The target is the N-acetyltransferase GCN5 from Acetobacter.

Target sequence: MTPLAPIIWRAMTPDDLDATQDLAAHIHTDYPESHEVFTQRLTVAPEGCHVLASPNGLEGYMISHPWQGTITPALNTLLPPLPAHPDRWYIHDLALSEAARGQGFAQQAITLAEQAARARKLARLTLVSTRHALRFWYKQGFEPETIPPAEHTILASYDPEAQLLSRALSP

Starting minibinder sequence: DSDFFDRVQFTNLIIKYIKAHGIKLKAREIIDLVEELMEFLAEKRAERGPDAEISDEEIEEELRRRVAERLARRAQ

Computed backbone of the complex, before any changes:
């Protein structure tokens, strides 16, 4: 029996931002995002920002927020001012350390995103999946969406085979 | 609808302002400033009506005042 305290999701706070950025840089070595991007996301939609915490530090994070249509935010950019009528909940990033994978934590994060979407009366989750994560997201019930041709360049910046996916909230 | 888009506007305004003036603020300070601007907006809507428009100039002036207050506290 292991004496370790549980690993659990909790709300992100400003004190988590340095550690979140450090973890993100380890997980996404080729696509670092600035501290300002994480700060903005926490500021604009704190209910969509979570960390997977253990006694030894952070083992994961989720950044998510309201969004509109099939427009994809560019990586490492501040969200632009948008029309006042979001129609979906966008998961910008859901990242787990190697040690945290395969234990249901990603599914727990999706549930947290659904709770945030329901609180805002939004009916769908949406995200951009890289090629290597597509099978996981399909198994979670996500399906590809058609995107405007103008969005293909932004999508390709994530991964040449990246897809915009969406799913209705669970019953 | 309401709070998310105002928060995006205010956060981006603060980041633009501090970069243009060579000011460095911690993330907590930026978040606190956004909350202060949200409260300012709520006060003006309470005074003028829920549909009141607050000009960009009013928001920018309030931002300048609150940043100056923070810088003054650092000098103490």
């Amino acid at each position: 029996m292991t004496p370790l305290a549980p690993i659990i999701w909790r709300a992100m706070t400003p004190d988590d931002l340095d550690a979140t950025q450090d973890l993100a840089a380890h997980i996404h070595t080729d696509y670092p995002e600035s501290h300002e991007v994480f700060t903005q996301r926490l500021t604009v939609a704190p209910e969509g920002c979570h960390v997977l915490a253990s006694p030894n530090g952070l083992e994961g994070y989720m950044i998510s927020h309201p969004w509109q249509g099939t427009i994809t935010p560019a990586l490492n950019t501040l969200l632009p001012p948008l029309p006042a009528h979001p129609d979906r909940w966008y998961i910008h990033d859901l990242a787990l350390s190697e040690a945290a994978r395969g234990q249901g934590f990603a599914q727990q994060a999706i549930t947290l995103a659904e709770q945030a979407a329901r609180a805002r009366k939004l009916a769908r989750l949406t995200l951009v999946s890289t090629r290597h994560a597509l099978r996981f997201w399909y198994k979670q019930g996500f399906e590809p969406e058609t995107i405007p041709p103008a969005e293909h360049t932004i999508l390709a910046s994530y991964d040449p085979e990246a897809q915009l996916l969406s799913r209705a909230l669970s019953p | 609808d309401s709070d998310f888009f105002d928060r995006v506007q205010f956060t981006n305004l603060i980041i633009k302002y501090i970069k243009a003036h060579g000011i460095k603020l911690k993330a907590r300070e930026i978040i606190d400033l956004v909350e202060e601007l949200m409260e300012f907006l709520a006060e003006k809507r309470a005074e003028r009506g829920p549909d009141a428009e607050i000009s960009d100039e009013e928001i920018e002036e309030e931002l300048r005042r609150r940043v100056a207050e923070r810088l003054a506290r650092r000098a103490q």

All structures here, and all verdicts on whether a replacement strengthens, weakens or preserves binding, are computed rather than measured.

Does binding get worse or better when the binder changes aspartate 3 to glutamate and valine 8 to isoleucine? Neither, the prediction says. Position 3 has no lasting contact with the target in either form. Val8, on the binder's first helix, rests against the target's Val44 and Leu79, and the larger isoleucine also reaches Pro80 and Pro81. The extra reach brings no clear benefit, so the starting design remains the best design so far.

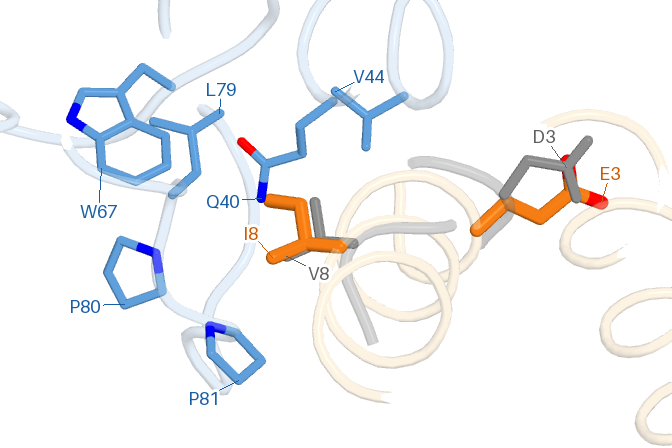
Valine 8 to isoleucine and aspartate 3 to glutamate, with old side chains gray, new ones orange, and target residues including Val44, Leu79 and Pro81 blue. Each close-up shows one of several predicted models, with close polar atoms joined by dashes; the text goes by what most predictions agree on, which may be fewer bonds.

Where does valine 8 to tryptophan belong: stronger binder, weaker binder or no change? It is predicted to give a weaker binder. The variant cannot be placed reliably on the target, so its contacts are unknown. The space beside the target's Val44 and Leu79 accepts isoleucine, but may be too tight for a rigid double ring. Valine stays.

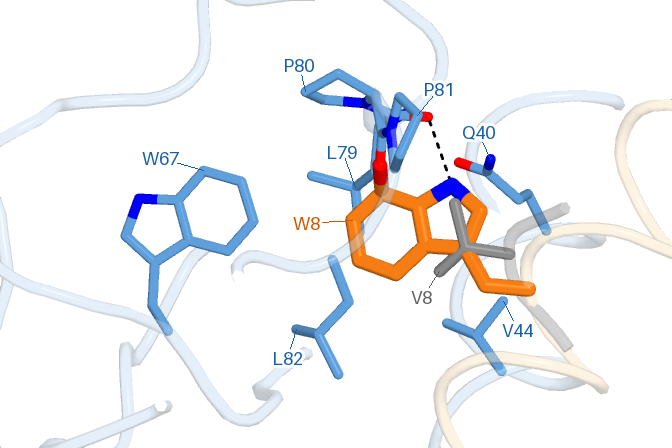
Valine 8 to tryptophan, shown with the target's Val44, Trp67, Leu79 and Pro81.

Could you say whether phenylalanine 4 to tryptophan, with arginine 7 to alanine, improves affinity? No, predicted affinity drops. The binder's Phe4 sits among the target's Val44, Ala45, His65, Pro66 and Leu79, while Arg7, a helical turn along, leans on Val44. Tryptophan may crowd that site and alanine may leave Val44 less covered, but no dependable complex emerges to check either idea. Neither replacement is kept.

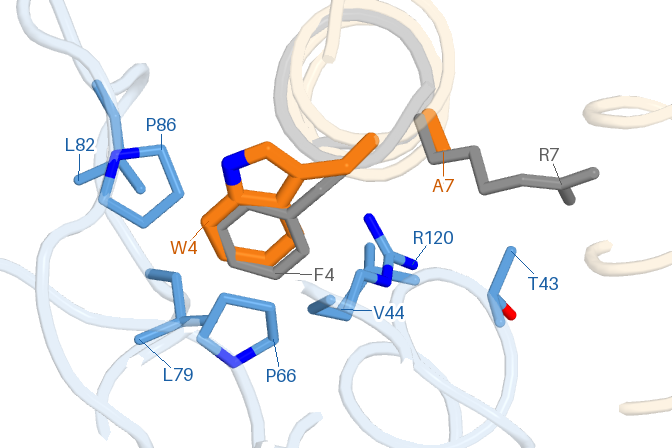
Phenylalanine 4 to tryptophan and arginine 7 to alanine, with the target's Val44, Pro66 and Leu79.

How would you characterise the outcome of arginine 7 to tryptophan with valine 34 to tyrosine? Predicted binding is severely impaired. Arg7 touches the target's Val44, and Val34, on the binder's second helix, touches the adjacent Thr43. Two bulky rings aimed at this short stretch of target helix could hold the proteins apart, although the variant's placement is too uncertain to tell. Both are discarded.

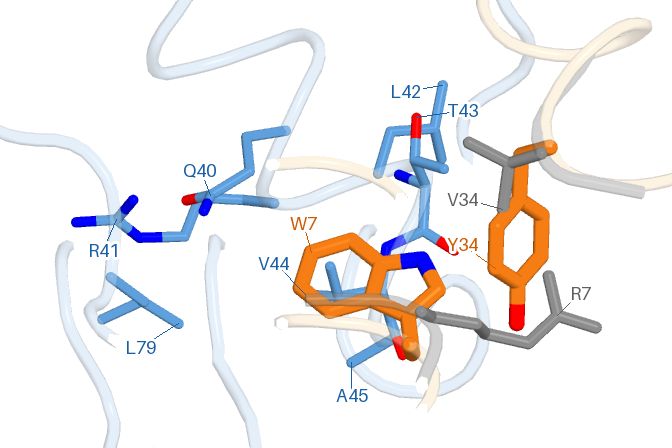
Arginine 7 to tryptophan and valine 34 to tyrosine, overlaid on the earlier design's pose, with the target's Thr43 and Val44.

Is binding worse or better with phenylalanine 5 to tyrosine and isoleucine 31 to methionine? Much better, according to the prediction. Phe5 lies along the target's loop at Leu82, Pro83, Ala84 and Pro86, whereas tyrosine meets Pro81 and Ala84. On the second helix, methionine keeps isoleucine's target partners, Pro14, Leu42 and Thr43. Tyrosine's hydroxyl may suit a partly exposed loop, and flexible methionine may fit its largely nonpolar patch more snugly. The contacts alone do not explain so large a gain, and neither replacement can claim it separately. Both enter the best design so far.

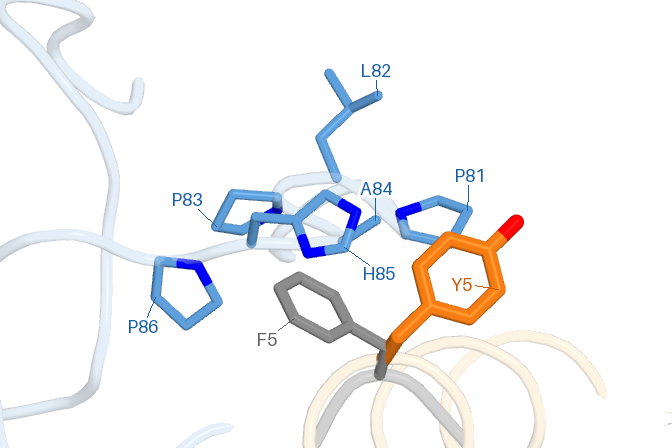
Phenylalanine 5 to tyrosine, with the target's residues from Pro81 to Pro86.

Would you sort asparagine 12 to methionine, with methionine 31 to threonine, under stronger, weaker or unchanged? Under weaker, as modelled. The binder's Asn12 hydrogen bonds to the target's Gln40 and the backbone of Leu79, and also touches Leu78. Methionine keeps only the Leu78 contact, while the shorter Thr31 no longer reaches the target's Leu42. These losses plausibly outweigh gains elsewhere, including a salt bridge from the binder's Asp3 to the target's Arg120. The pair is dropped.

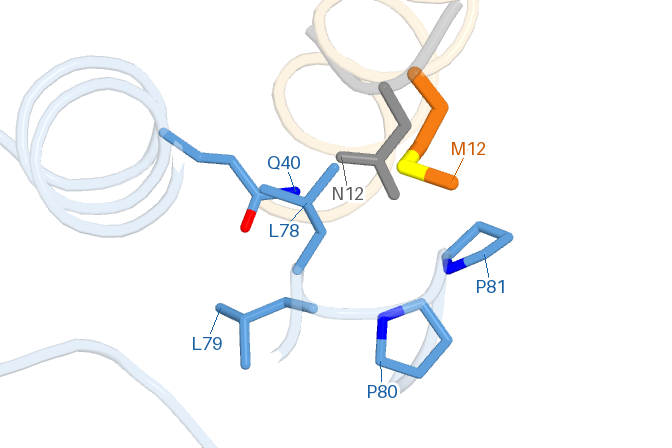
Asparagine 12 to methionine, with the target's Gln40, Leu78 and Leu79.

Does affinity improve with phenylalanine 4 to alanine, valine 8 to methionine and lysine 19 to glutamine? No, computed affinity falls sharply, and no trustworthy bound arrangement is found. Alanine removes the ring that now meets the target's Val44, His65, Pro66 and Pro83. Methionine puts a longer chain where valine fits against the target's Val44 and Leu79 to Pro81, and neutral glutamine cannot reproduce lysine's salt bridge to the target's Glu36. Any of these could be responsible, and none is retained.

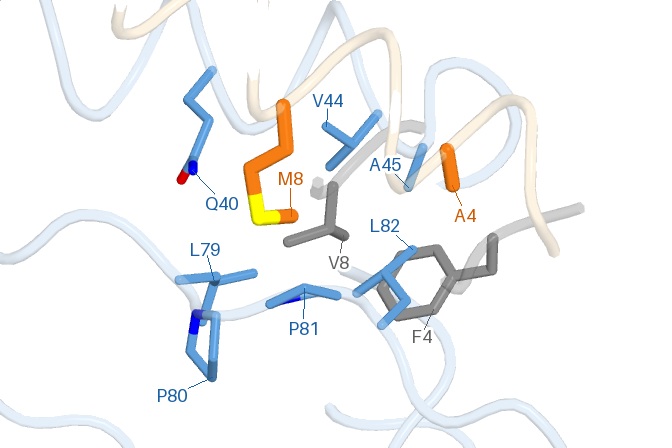
Valine 8 to methionine and phenylalanine 4 to alanine, with the target's Val44, Leu79 and Pro81.

How would you describe the effect of serine 2 to asparagine with aspartate 3 to glutamate? Predicted binding improves. Ser2, in the binder's opening loop, has no stable partner, but asparagine's longer amide side chain hydrogen bonds to the backbone of the target's Ala84. The binder's Tyr5 gives up Ala84, and its Thr11 gains the target's Val44. Glu3 still makes no lasting contact, so the new hydrogen bond is the likelier explanation, though it is not tested alone. Both replacements carry forward.

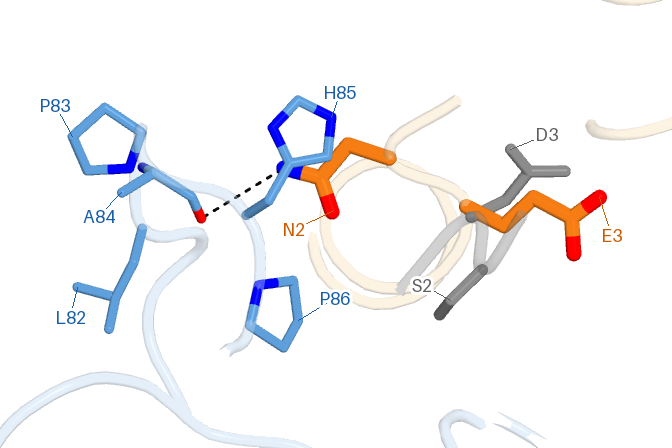
Serine 2 to asparagine and aspartate 3 to glutamate, with the old binder overlaid on the new pose by the target's Pro83, Ala84 and His85.

Can you tell whether binding gets worse or better with phenylalanine 4 to tyrosine and lysine 19 to glycine? It is expected to get much worse. Phe4 now contacts the target's Val44, His65, Pro66 and Trp67. Tyrosine keeps Val44 but trades the others for Leu82 and Arg120, perhaps because its hydroxyl is awkward to bury. Glycine loses the salt bridge to the target's Glu36 and also tends to loosen helices. Either replacement could be costly, and both are set aside.

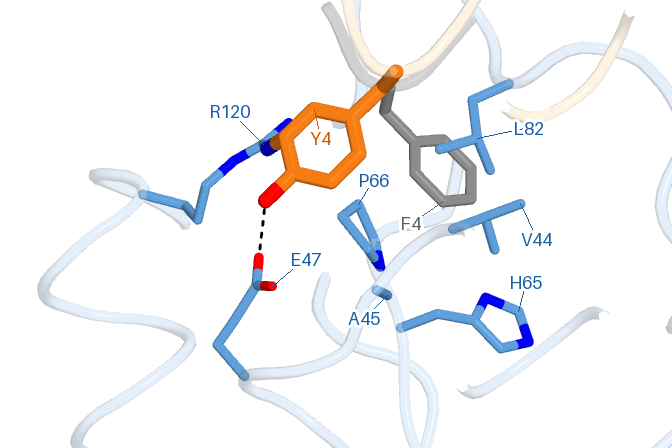
Phenylalanine 4 to tyrosine, with the target's Val44, His65, Pro66, Leu82 and Arg120.

Which bin fits phenylalanine 4 to tyrosine, isoleucine 30 to alanine and methionine 31 to serine: stronger, weaker or no change? Far weaker, by prediction, with no reliable structure for the complex. Ile30 only grazes the target's Thr39 and Thr43, but Met31 covers Pro14, Leu42 and Thr43, which a small polar serine could hardly do. Tyrosine at position 4 again accompanies a large loss, which raises suspicion without proving it the cause. The best design so far stands.

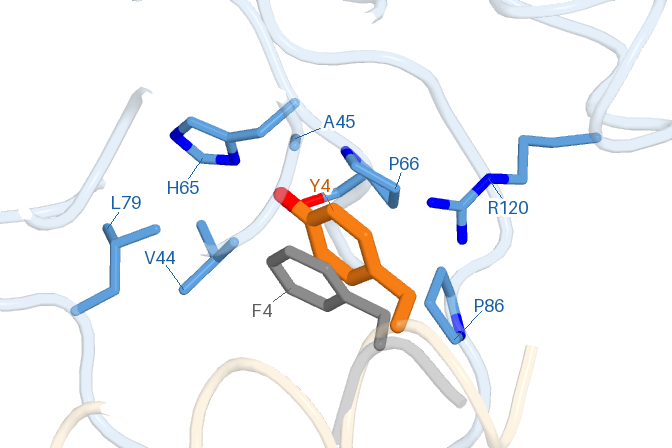
Phenylalanine 4 to tyrosine, superimposed on the earlier design's pose, with the target's Val44, His65 and Pro66.

Would you expect asparagine 12 to glutamate to improve affinity? No, modelled affinity drops steeply, and asparagine stays. The new contacts cannot be established, but the old ones suggest a reason. Asparagine's amide can both donate and accept hydrogen bonds as it links the target's Gln40 and Leu79 backbone. Glutamate is longer, normally cannot donate, and would bring a charge up against the target's nonpolar Leu78. The methionine tried earlier also lacks a side-chain donor.

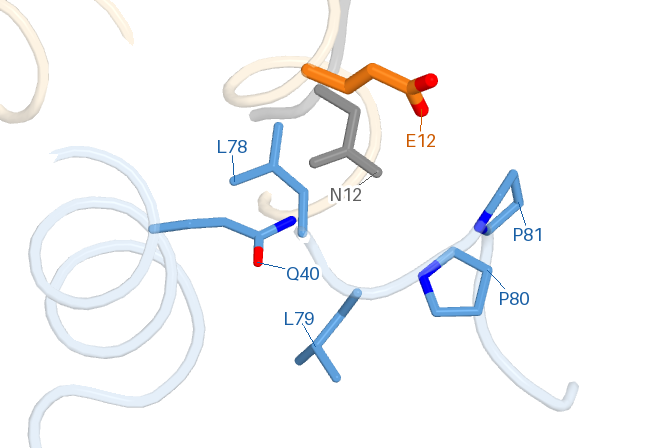
Asparagine 12 to glutamate, with the target's Gln40, Leu78 and Leu79.

What becomes of binding with valine 8 to leucine and valine 34 to histidine? It is predicted to be greatly impaired. Leucine keeps the target's Val44 but touches Leu79 in place of Pro80 and Pro81, and the binder's Tyr5 also loses Pro81. Histidine meets the target's Thr43, as valine does. Leucine's different branching may disturb the fit along the proline-rich loop, though histidine could share the blame. New contacts from the binder's Arg7 and Ile30 do not compensate, and both valines remain.

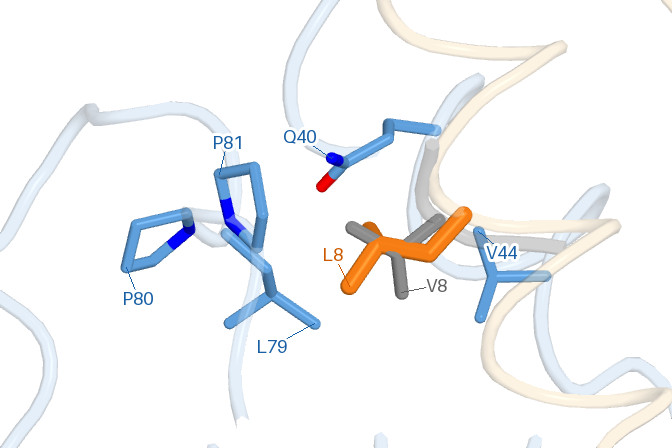
Valine 8 to leucine, with the target's Val44, Leu79, Pro80 and Pro81.

Do threonine 11 to serine and methionine 31 to proline make binding worse or better? Much worse, the computation suggests, and it leaves the binder's position unresolved. Serine lacks the methyl group of Thr11, a residue lying against the target's Gln40, Thr43 and Val44. Proline seems the greater hazard, since it could kink the second helix while removing methionine's reach to the target's Pro14, Leu42 and Thr43. Neither is adopted.

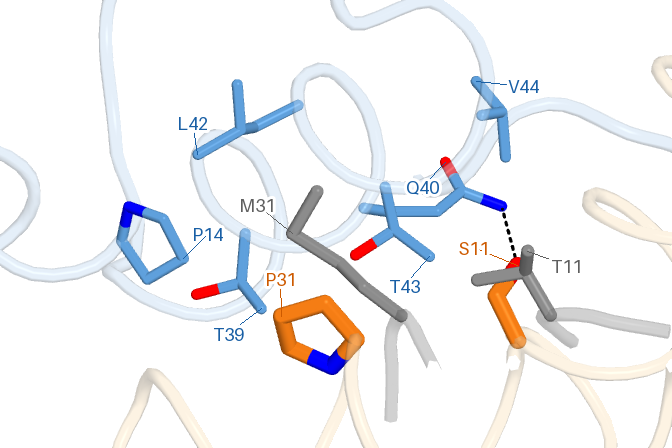
Threonine 11 to serine and methionine 31 to proline, with the target's Pro14, Gln40, Leu42 and Thr43.

Would you class glutamine 9 to lysine as stronger, weaker or no change? It gives a stronger binder in the prediction. Gln9, on the first helix, rests on the target's Pro81, while lysine only brushes it and forms no new salt bridge. The contacts therefore do not explain the gain. Lys9 joins the best design so far.

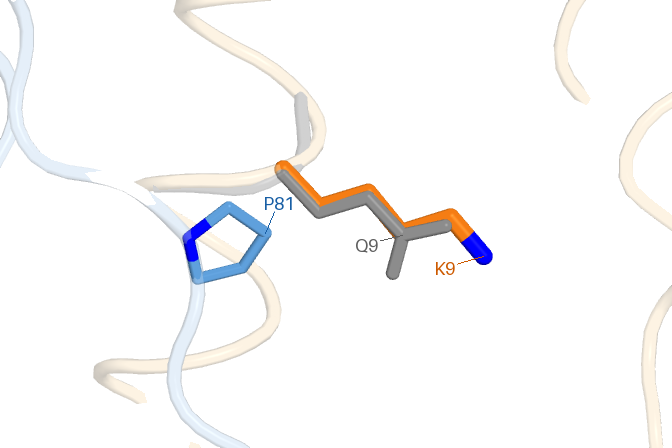
Glutamine 9 to lysine, with the target's Pro81.

Could you tell me whether phenylalanine 10 to leucine, threonine 11 to alanine and valine 34 to asparagine improve affinity? Yes, predicted affinity rises. Position 10 has no persistent target contact before or after. Alanine only skims the target's Gln40, Thr43 and Val44, where threonine presses more closely, and Asn34 keeps the Thr43 contact. The binder's Ile30 now settles on the target's Thr39. A small, helix-favoring alanine may let the binder seat better, but the three effects cannot be separated. All are kept.

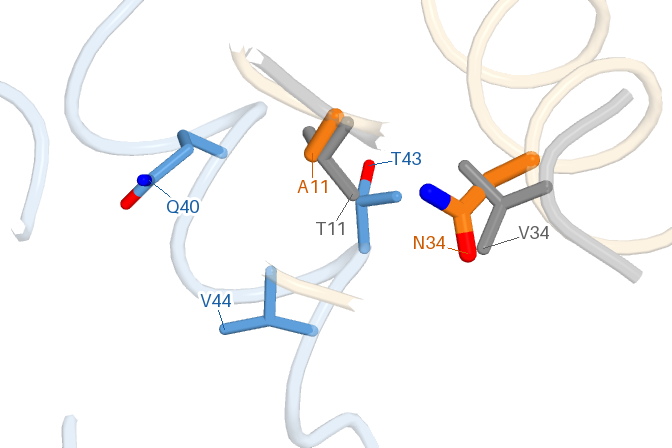
Threonine 11 to alanine and valine 34 to asparagine, with the target's Gln40, Thr43 and Val44.

How would you characterise aspartate 1 to glutamate with isoleucine 15 to valine? Computed binding is impaired. Either acid at the binder's tip scarcely meets the target's His85. Ile15 spans the target's Glu36, Gln40 and Leu78, but valine, one carbon smaller, holds only Leu78. That lost packing is a plausible cause, although the binder's Asn2 also slips off His85. Both replacements are rejected.

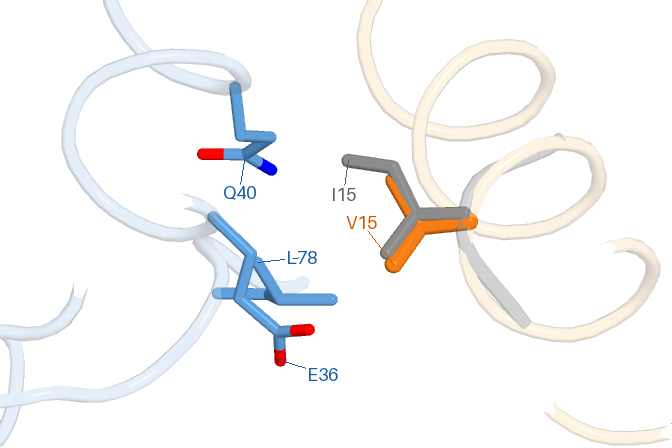
Isoleucine 15 to valine, with the target's Glu36, Gln40 and Leu78.

Does valine 8 to asparagine leave binding worse or better? Far worse, as predicted. Valine nestles against the target's Val44, Leu79, Pro80 and Pro81. Asparagine hydrogen bonds to Gln40 and the Pro80 backbone, yet keeps its packing only with Val44, and the binder's Phe4 loses the target's Trp67 and Pro86. The new hydrogen bonds apparently fail to repay the lost packing and the cost of stripping water from an amide. Valine is retained.

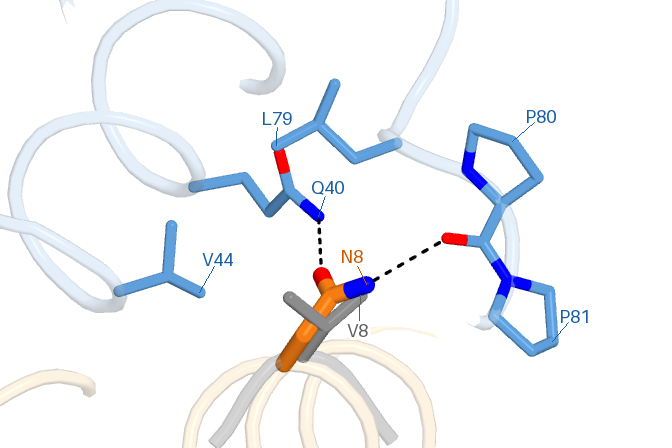
Valine 8 to asparagine, with the target's Gln40, Val44, Leu79 and Pro80.

The best design overall is predicted to bind far better than the starting one. It carries Asn2, Glu3, Tyr5, Lys9, Leu10, Ala11, Met31 and Asn34.

Final sequence: DNEFYDRVKLANLIIKYIKAHGIKLKAREIMDLNEELMEFLAEKRAERGPDAEISDEEIEEELRRRVAERLARRAQ

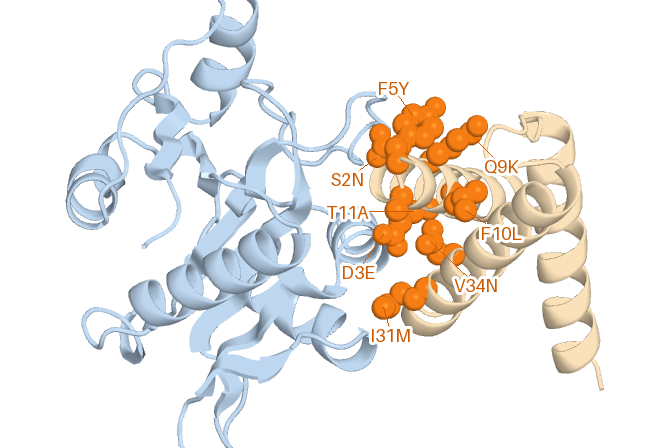
The final complex, with the target pale blue, the binder pale orange, and side chains that differ from the start as orange spheres.

For this target, the predictions favor a first helix with closely fitted nonpolar side chains. That means phenylalanine at position 4 against the target's Val44, His65, Pro66 and Trp67, valine or isoleucine at 8 between Val44 and the Leu79 to Pro81 loop, and isoleucine at 15 across Glu36, Gln40 and Leu78. Around these, they favor polar groups with matching partners: the binder's Asn12 for the target's Gln40 and Leu79 backbone, Asn2 for the backbone of Pro83 and Ala84, and Lys19 for Glu36. The binder's Tyr5 and Lys9 both lie on the target's Pro81.

On the second helix, the favored design sets Met31 against the target's Pro14, Leu42 and Thr43, while Arg28, never varied, pairs with the target's Asp15. Compact residues at binder positions 11 and 34 appear to suit the surface around the target's Thr43.

The predictions argue most directly against tryptophan or asparagine at position 8 and glutamate at 12. Less certainly, because these come in combinations, they disfavor replacing Phe4, Arg7 or Lys19, shortening Ile15 or Met31, and placing leucine or methionine at 8 or an aromatic ring at 34.